# Reshaping a minibinder against a Haliea acetyltransferase

The binder covered a stretch of strands, loops and helix on [ribosomal protein bS18]-alanine N-acetyltransferase from Haliea, where acidic, basic and aromatic side chains lay close together. All structures and binding outcomes here were computed rather than measured.

Target sequence: MSPVIRPALPEDIPSMASLDAQASAWPWRESQYVRCCAVAEDASERALLLEVNGALQGFVVYAREFDDGSIYNIVVASSARRQGFGESLLQSAVDAMLATGARRCVLEVRKSNLPARRLYEQMGFHVDGLRRNYYPLPPGREDAVLMSLDL

Starting binder, 63 residues: SFDELYRRLEERGYLQYAREKEKGRKRSLSFVAEDNRFRIVYDADSDEIRLFADLEDFLELLR

Co-folded model of the target and the binder:
């Protein structure tokens, strides 16, 4: 069946957290999904889910930060990779930002997160620079790569 | 007050790597601590602070 993309709801939080824990090296805590799954007209944080036959295969968390759109997280199930789902989710988030008048989409990504960086580059994001030691990586820290897409 | 909150976060080292943005009378601080993402927006017109994170997680940073 064709993939379906829909807004996340509060009842989706456990599934999102579970998928993140299975698919990501640096999963978010479940509490971090509360805001993007809240049902509020003026919410600054939102999430879109991708489902196939009612089964969650991926999601994207994005936000509006003043005049910018921002991608906070993107997760695709390990078993569902290489089917263009990351691109579909990211494009849907970018389209939503554009519809609200965002002038560009910005993000921070771990320097070591090569799959996400390649996805962003494929979608036309370019590197703006580095923020040194932005992310925890015990016993130290890891640089963030700063990327943006003009809308 | 926002100045006092800023000072407390700075003393604990959380602002060393923070992303700061400004628009008009508003300032935002974004940072990652304890594998959690935090965002705070201060509005100088209303003297209000909005927290875009779990409150209990945030209060734990300030202990």

At the start, binder R19, K21, R37 and R39 formed salt bridges with an acidic patch comprising target E65, D68 and E108. Several binder side chains surrounded target F66, binder V32 rested against target Y134, Y135 and P136, and binder D57 paired with target R29. Each design made replacements in the running best, initially this binder.

## S30G+N36S+R39G

Compared with the running best, S30G+N36S+R39G showed a large loss of predicted affinity. Binder N36 had contacted target Q32, and binder R39 had paired with target E65. No reliable complex emerged, but losing that charge pair and placing flexible glycines in two strands were plausible causes.

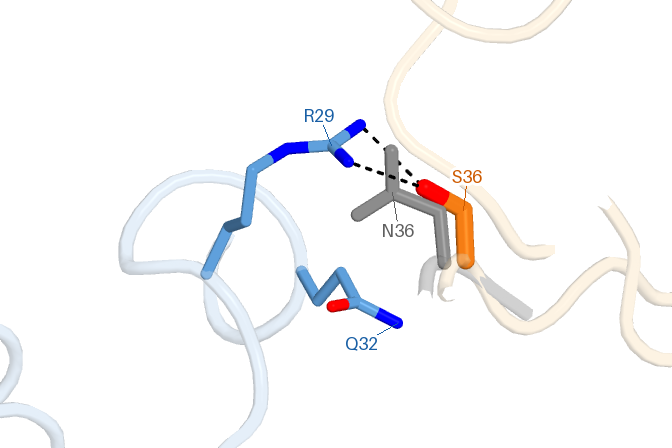
N36S near target R29 and Q32, with the old side chain gray, the new one orange and target residues blue. Dashes in these pictures mark polar contacts in a single prediction; the text counts only contacts that most of the models share.

## N36R+R39W+V41A

For N36R+R39W+V41A, predicted affinity was sharply down. The binder could not be placed with confidence. Tryptophan could not reproduce the salt bridge to target E65, and alanine offered target F66 less surface than valine had, so either may have contributed.

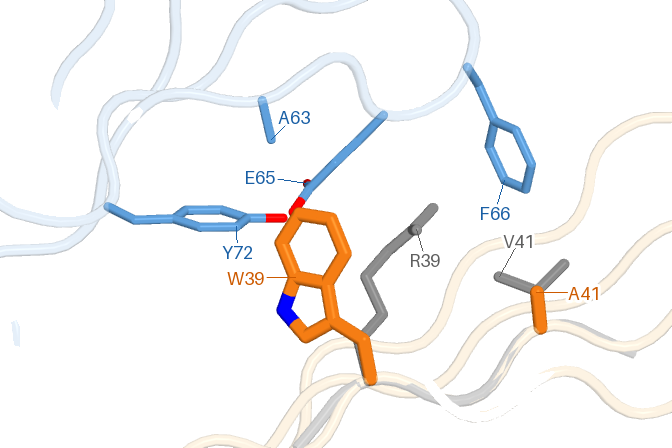
R39W and V41A laid onto the earlier pose, near target E65, F66 and Y72.

## A18V+D54K+D57E

A binder carrying A18V+D54K+D57E was expected to roughly match the running best and was not kept. Binder positions 18 and 54 stayed at the fringe of the interface. Glutamate at 57 preserved aspartate's salt bridge to target R29 and hydrogen bond to target S31, suggesting that either acid fitted.

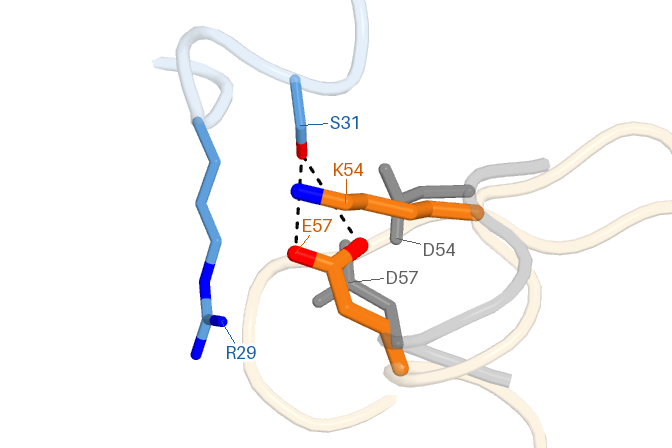
D57E and D54K beside target R29 and S31.

## S30T

S30T raised predicted binding over the running best and was carried forward. Both serine and threonine only grazed target Y134, so direct contact did not explain the gain. Threonine favors strands and may have steadied the binder's second strand. Elsewhere, binder D35 gained a salt bridge to target R110, while binder R37 lost one to target E65.

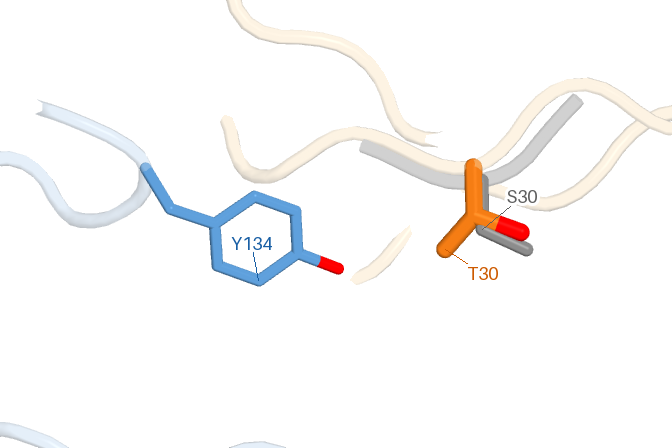
S30T beside target Y134.

## E34K+R39E

With E34K+R39E, the binder was predicted to hold the target far less firmly. Binder E34 had made only glancing contacts, whereas binder R39 had paired with target E65. No dependable pose was found, though an acid at 39 would probably repel that former partner.

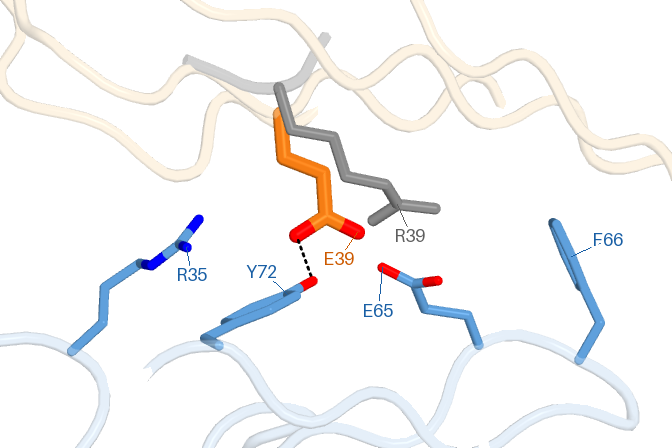
R39E among target R35, E65, F66 and Y72.

## E22G+D35K+L51S

Relative to the running best, E22G+D35K+L51S lost much of its computed affinity. Its placement was uncertain. Lysine at binder loop position 35 may have repelled target R110, which aspartate had attracted. The other replacements affected strand residues with little target contact and may have loosened the fold.

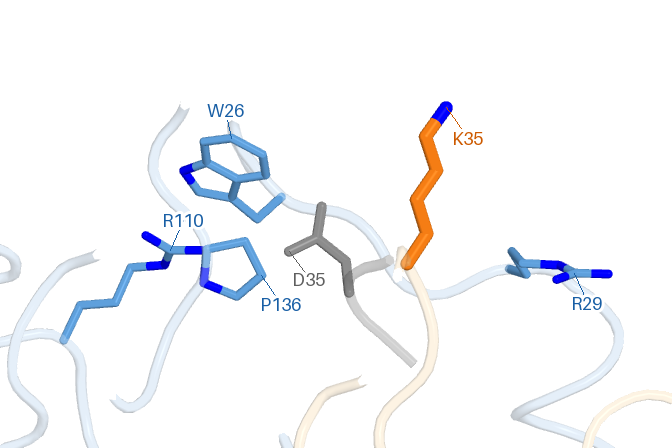
D35K near target W26, R29, R110 and P136.

## Y17H+D35N

Predicted affinity was up for Y17H+D35N, which became the running best. Histidine kept tyrosine's contacts with target N133 and R141 and added a hydrogen bond to the backbone of target R132. Asparagine exchanged the salt bridge to target R110 for a hydrogen bond and settled against target W26. Both binder loops seemed to suit compact hydrogen-bonding groups, although neither replacement was tested alone.

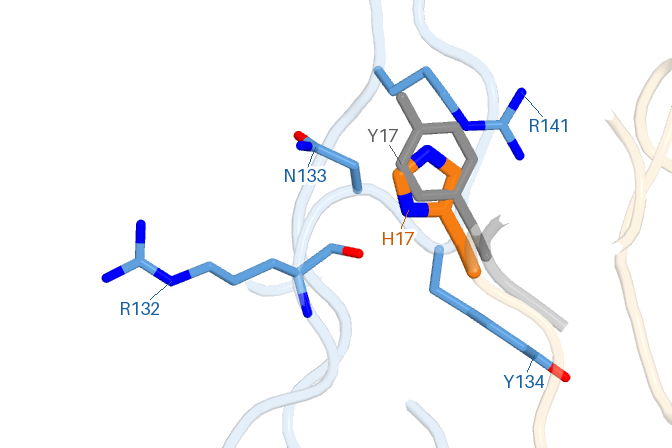
Y17H beside target R132, N133, Y134 and R141.

## Q16P+K21R+N36E

Q16P+K21R+N36E left the running best as by far the stronger predicted binder. Binder K21 had paired with target E65 and D68, and binder N36 had touched target Q32, while binder Q16 had no lasting partner. Proline may have distorted its loop, but without a trustworthy complex the cause remained open.

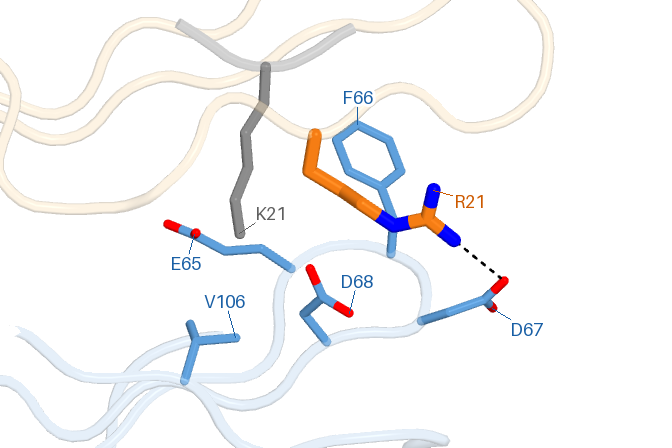
K21R near target E65, F66, D67 and D68.

## R37K+R39E+L51F

R37K+R39E+L51F sent modeled binding far below the running best, with no settled pose. Binder R37 had lain against target Y72 and paired with target E108, and lysine lacked its flat, hydrogen-bonding head. As before, reversing the charge at binder position 39 probably opposed target E65.

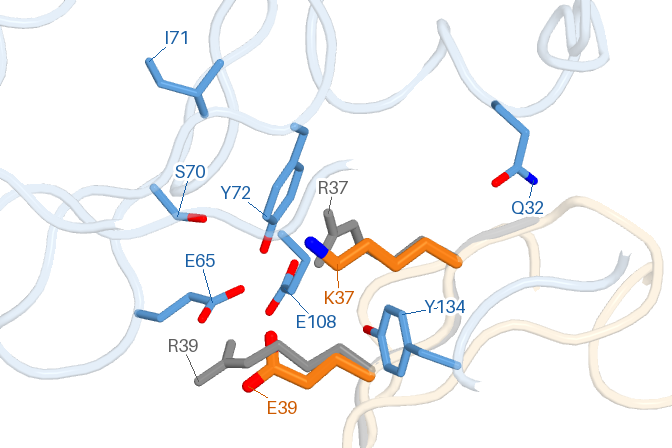
R37K and R39E laid onto the earlier pose, near target E65, Y72 and E108.

## H17L+A33M+N36H

With H17L+A33M+N36H, the predicted grip was much weaker. Leucine retained contact with target N133 but lost target R141 and the hydrogen bond to target R132. Binder M33 stayed peripheral, and binder H36 gained a hydrogen bond to target R29. The losses at position 17, along with lost contacts to target S31, may have outweighed that gain.

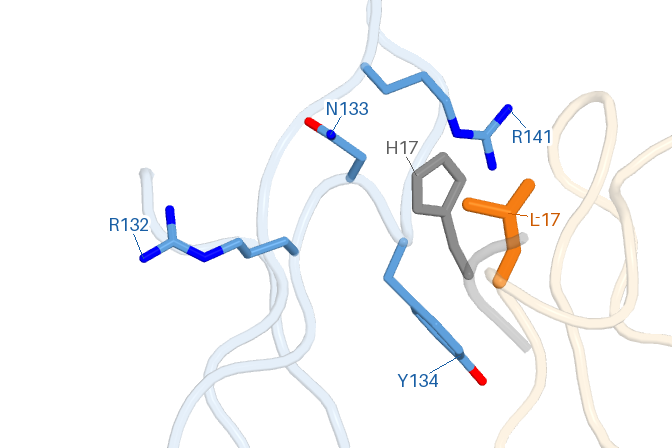
H17L beside target R132, N133 and R141.

## H17L+E34M+V41W

Against the running best, H17L+E34M+V41W showed a steep fall in predicted affinity and yielded no reliable complex. Leucine again removed a polar side chain from the binder's loop, and tryptophan may have been too bulky where valine had met target F66.

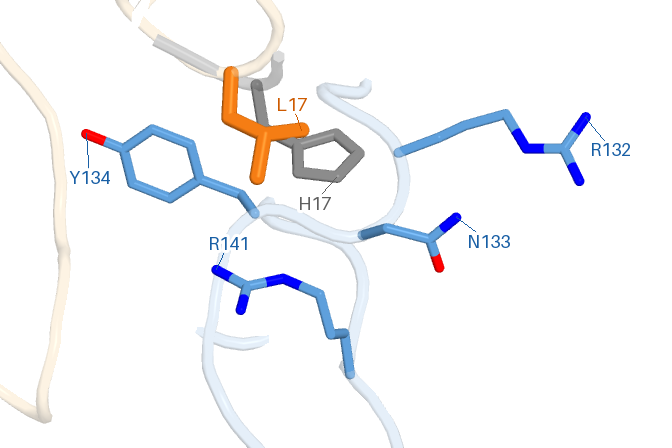
H17L with target R132, N133, Y134 and R141.

## K21R+E22R+N36E

Computed affinity rose for K21R+E22R+N36E, and all three replacements were kept. Binder R21 preserved lysine's salt bridges, despite approaching the like charge of target R104, and binder position 22 still only brushed target F66. Binder E36 kept contact with target Q32 and added a salt bridge to target R29, a plausible source of the gain. K21R+N36E had fared badly alongside Q16P, which cast suspicion on that proline, though E22R also distinguished the designs.

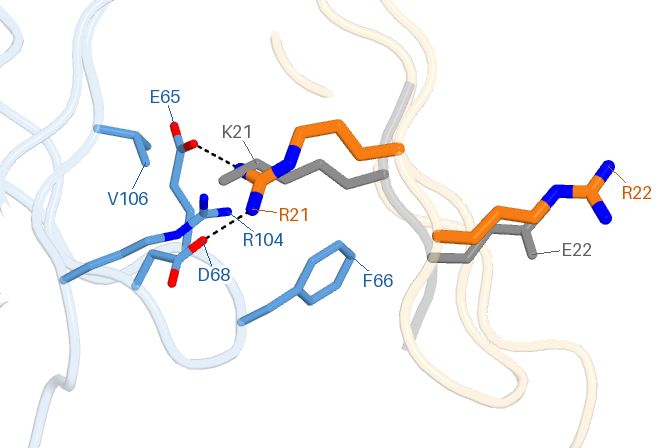
K21R and E22R near target E65, F66, D68 and R104.

## D3E+R19I+E34D

D3E+R19I+E34D was predicted to outperform the running best and took its place. Isoleucine, on the binder's first strand, gave up arginine's salt bridge to target E108 but stayed against target R131, Y134 and L146, suggesting that nonpolar contact sufficed. Binder D34 made a salt bridge and a backbone hydrogen bond with target R29, which the longer glutamate had only skimmed. Binder position 3 had no steady target contact, and binder R21 lost its salt bridges. The gain could not be assigned to one replacement.

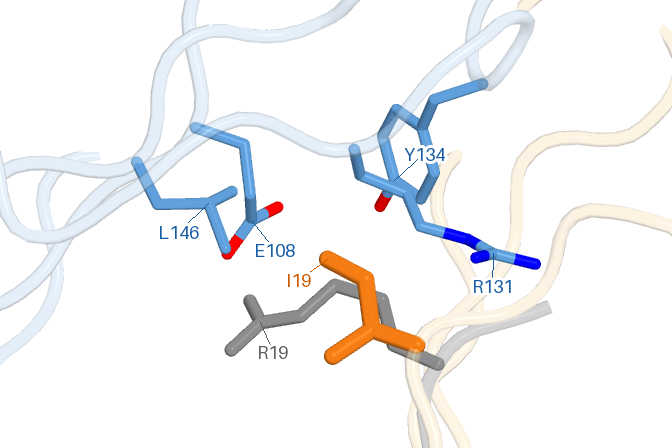
R19I among target E108, R131, Y134 and L146.

## A18P

A18P lowered predicted binding relative to the running best. Proline kept alanine's backbone hydrogen bond to target R131, but binder H17 switched its hydrogen bond from target R131 to R132, and binder I19 lost target L146. The rigid ring may have shifted its neighbors.

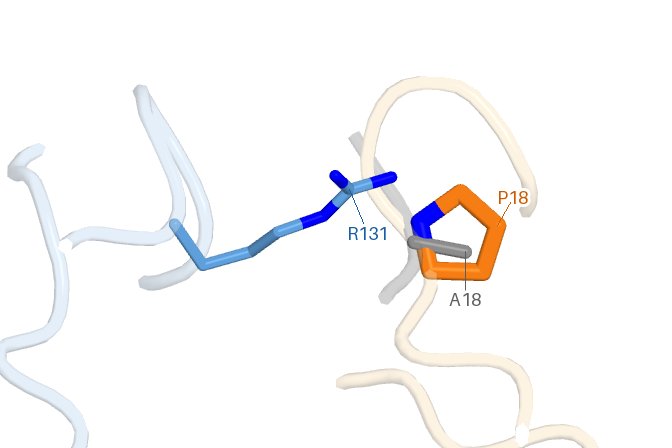
A18P beside target R131.

## H17Y+I19R+D34E

With H17Y+I19R+D34E, the binder was expected to hold the target less firmly. Restoring these starting residues recovered salt bridges to the acidic patch but sacrificed position 17's backbone hydrogen bond, position 19's contacts with target Y134 and L146, and position 34's bonds to target R29. Together, the lost interactions appeared to matter more.

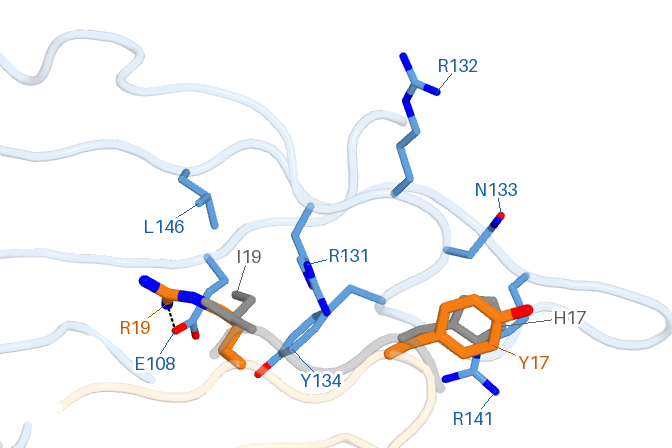
H17Y and I19R near target E108, R131, N133 and L146.

## R37P

Compared with the running best, R37P caused a large drop in predicted affinity. Arginine had bridged target E65 and E108 and hydrogen-bonded to target Y72, whereas proline scarcely reached target Q32. Binder D34 also lost its bonds to target R29. Both the missing side chain and disruption of the third strand probably contributed.

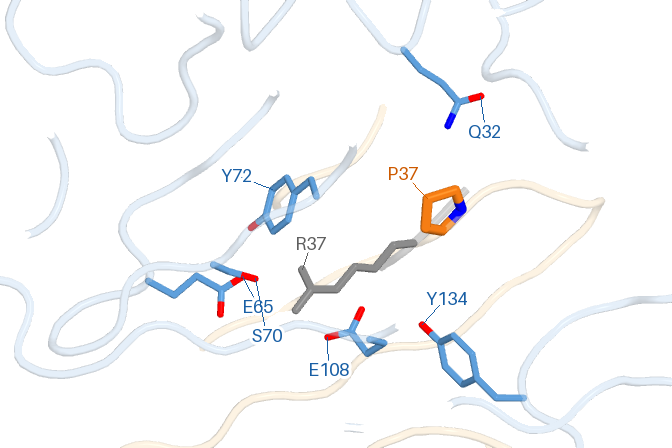
R37P among target Q32, E65, Y72 and E108.

## What the target wanted from a binder

The overall best carried D3E+Y17H+R19I+K21R+E22R+S30T+E34D+D35N+N36E. It had a confidently modeled interface and was predicted to bind far better than the start.

Final sequence: SFEELYRRLEERGYLQHAIERRKGRKRSLTFVADNERFRIVYDADSDEIRLFADLEDFLELLR

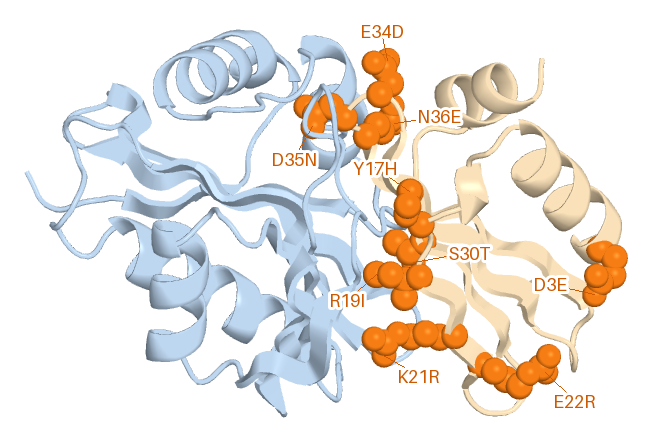
The whole final complex, with the target pale blue, the binder pale orange and side chains that differ from the start as orange spheres.

The predictions favored arginines at binder positions 37 and 39, facing the target's acidic patch, and acids at 34, 36 and 57 around target R29. They also favored hydrogen-bonding histidine at 17 and asparagine at 35, threonine at 30, and modest nonpolar side chains at 19, 32 and 41 against the target's aromatic surfaces. Among these preferences, only those at 30 and 37 rested on single replacements.

The predictions disfavored proline at binder positions 18 and 37, and possibly 16. Designs that removed binder R39 or introduced leucine at 17, lysine at 35, or alanine or tryptophan at 41 also had much weaker predicted binding, though each carried other replacements too.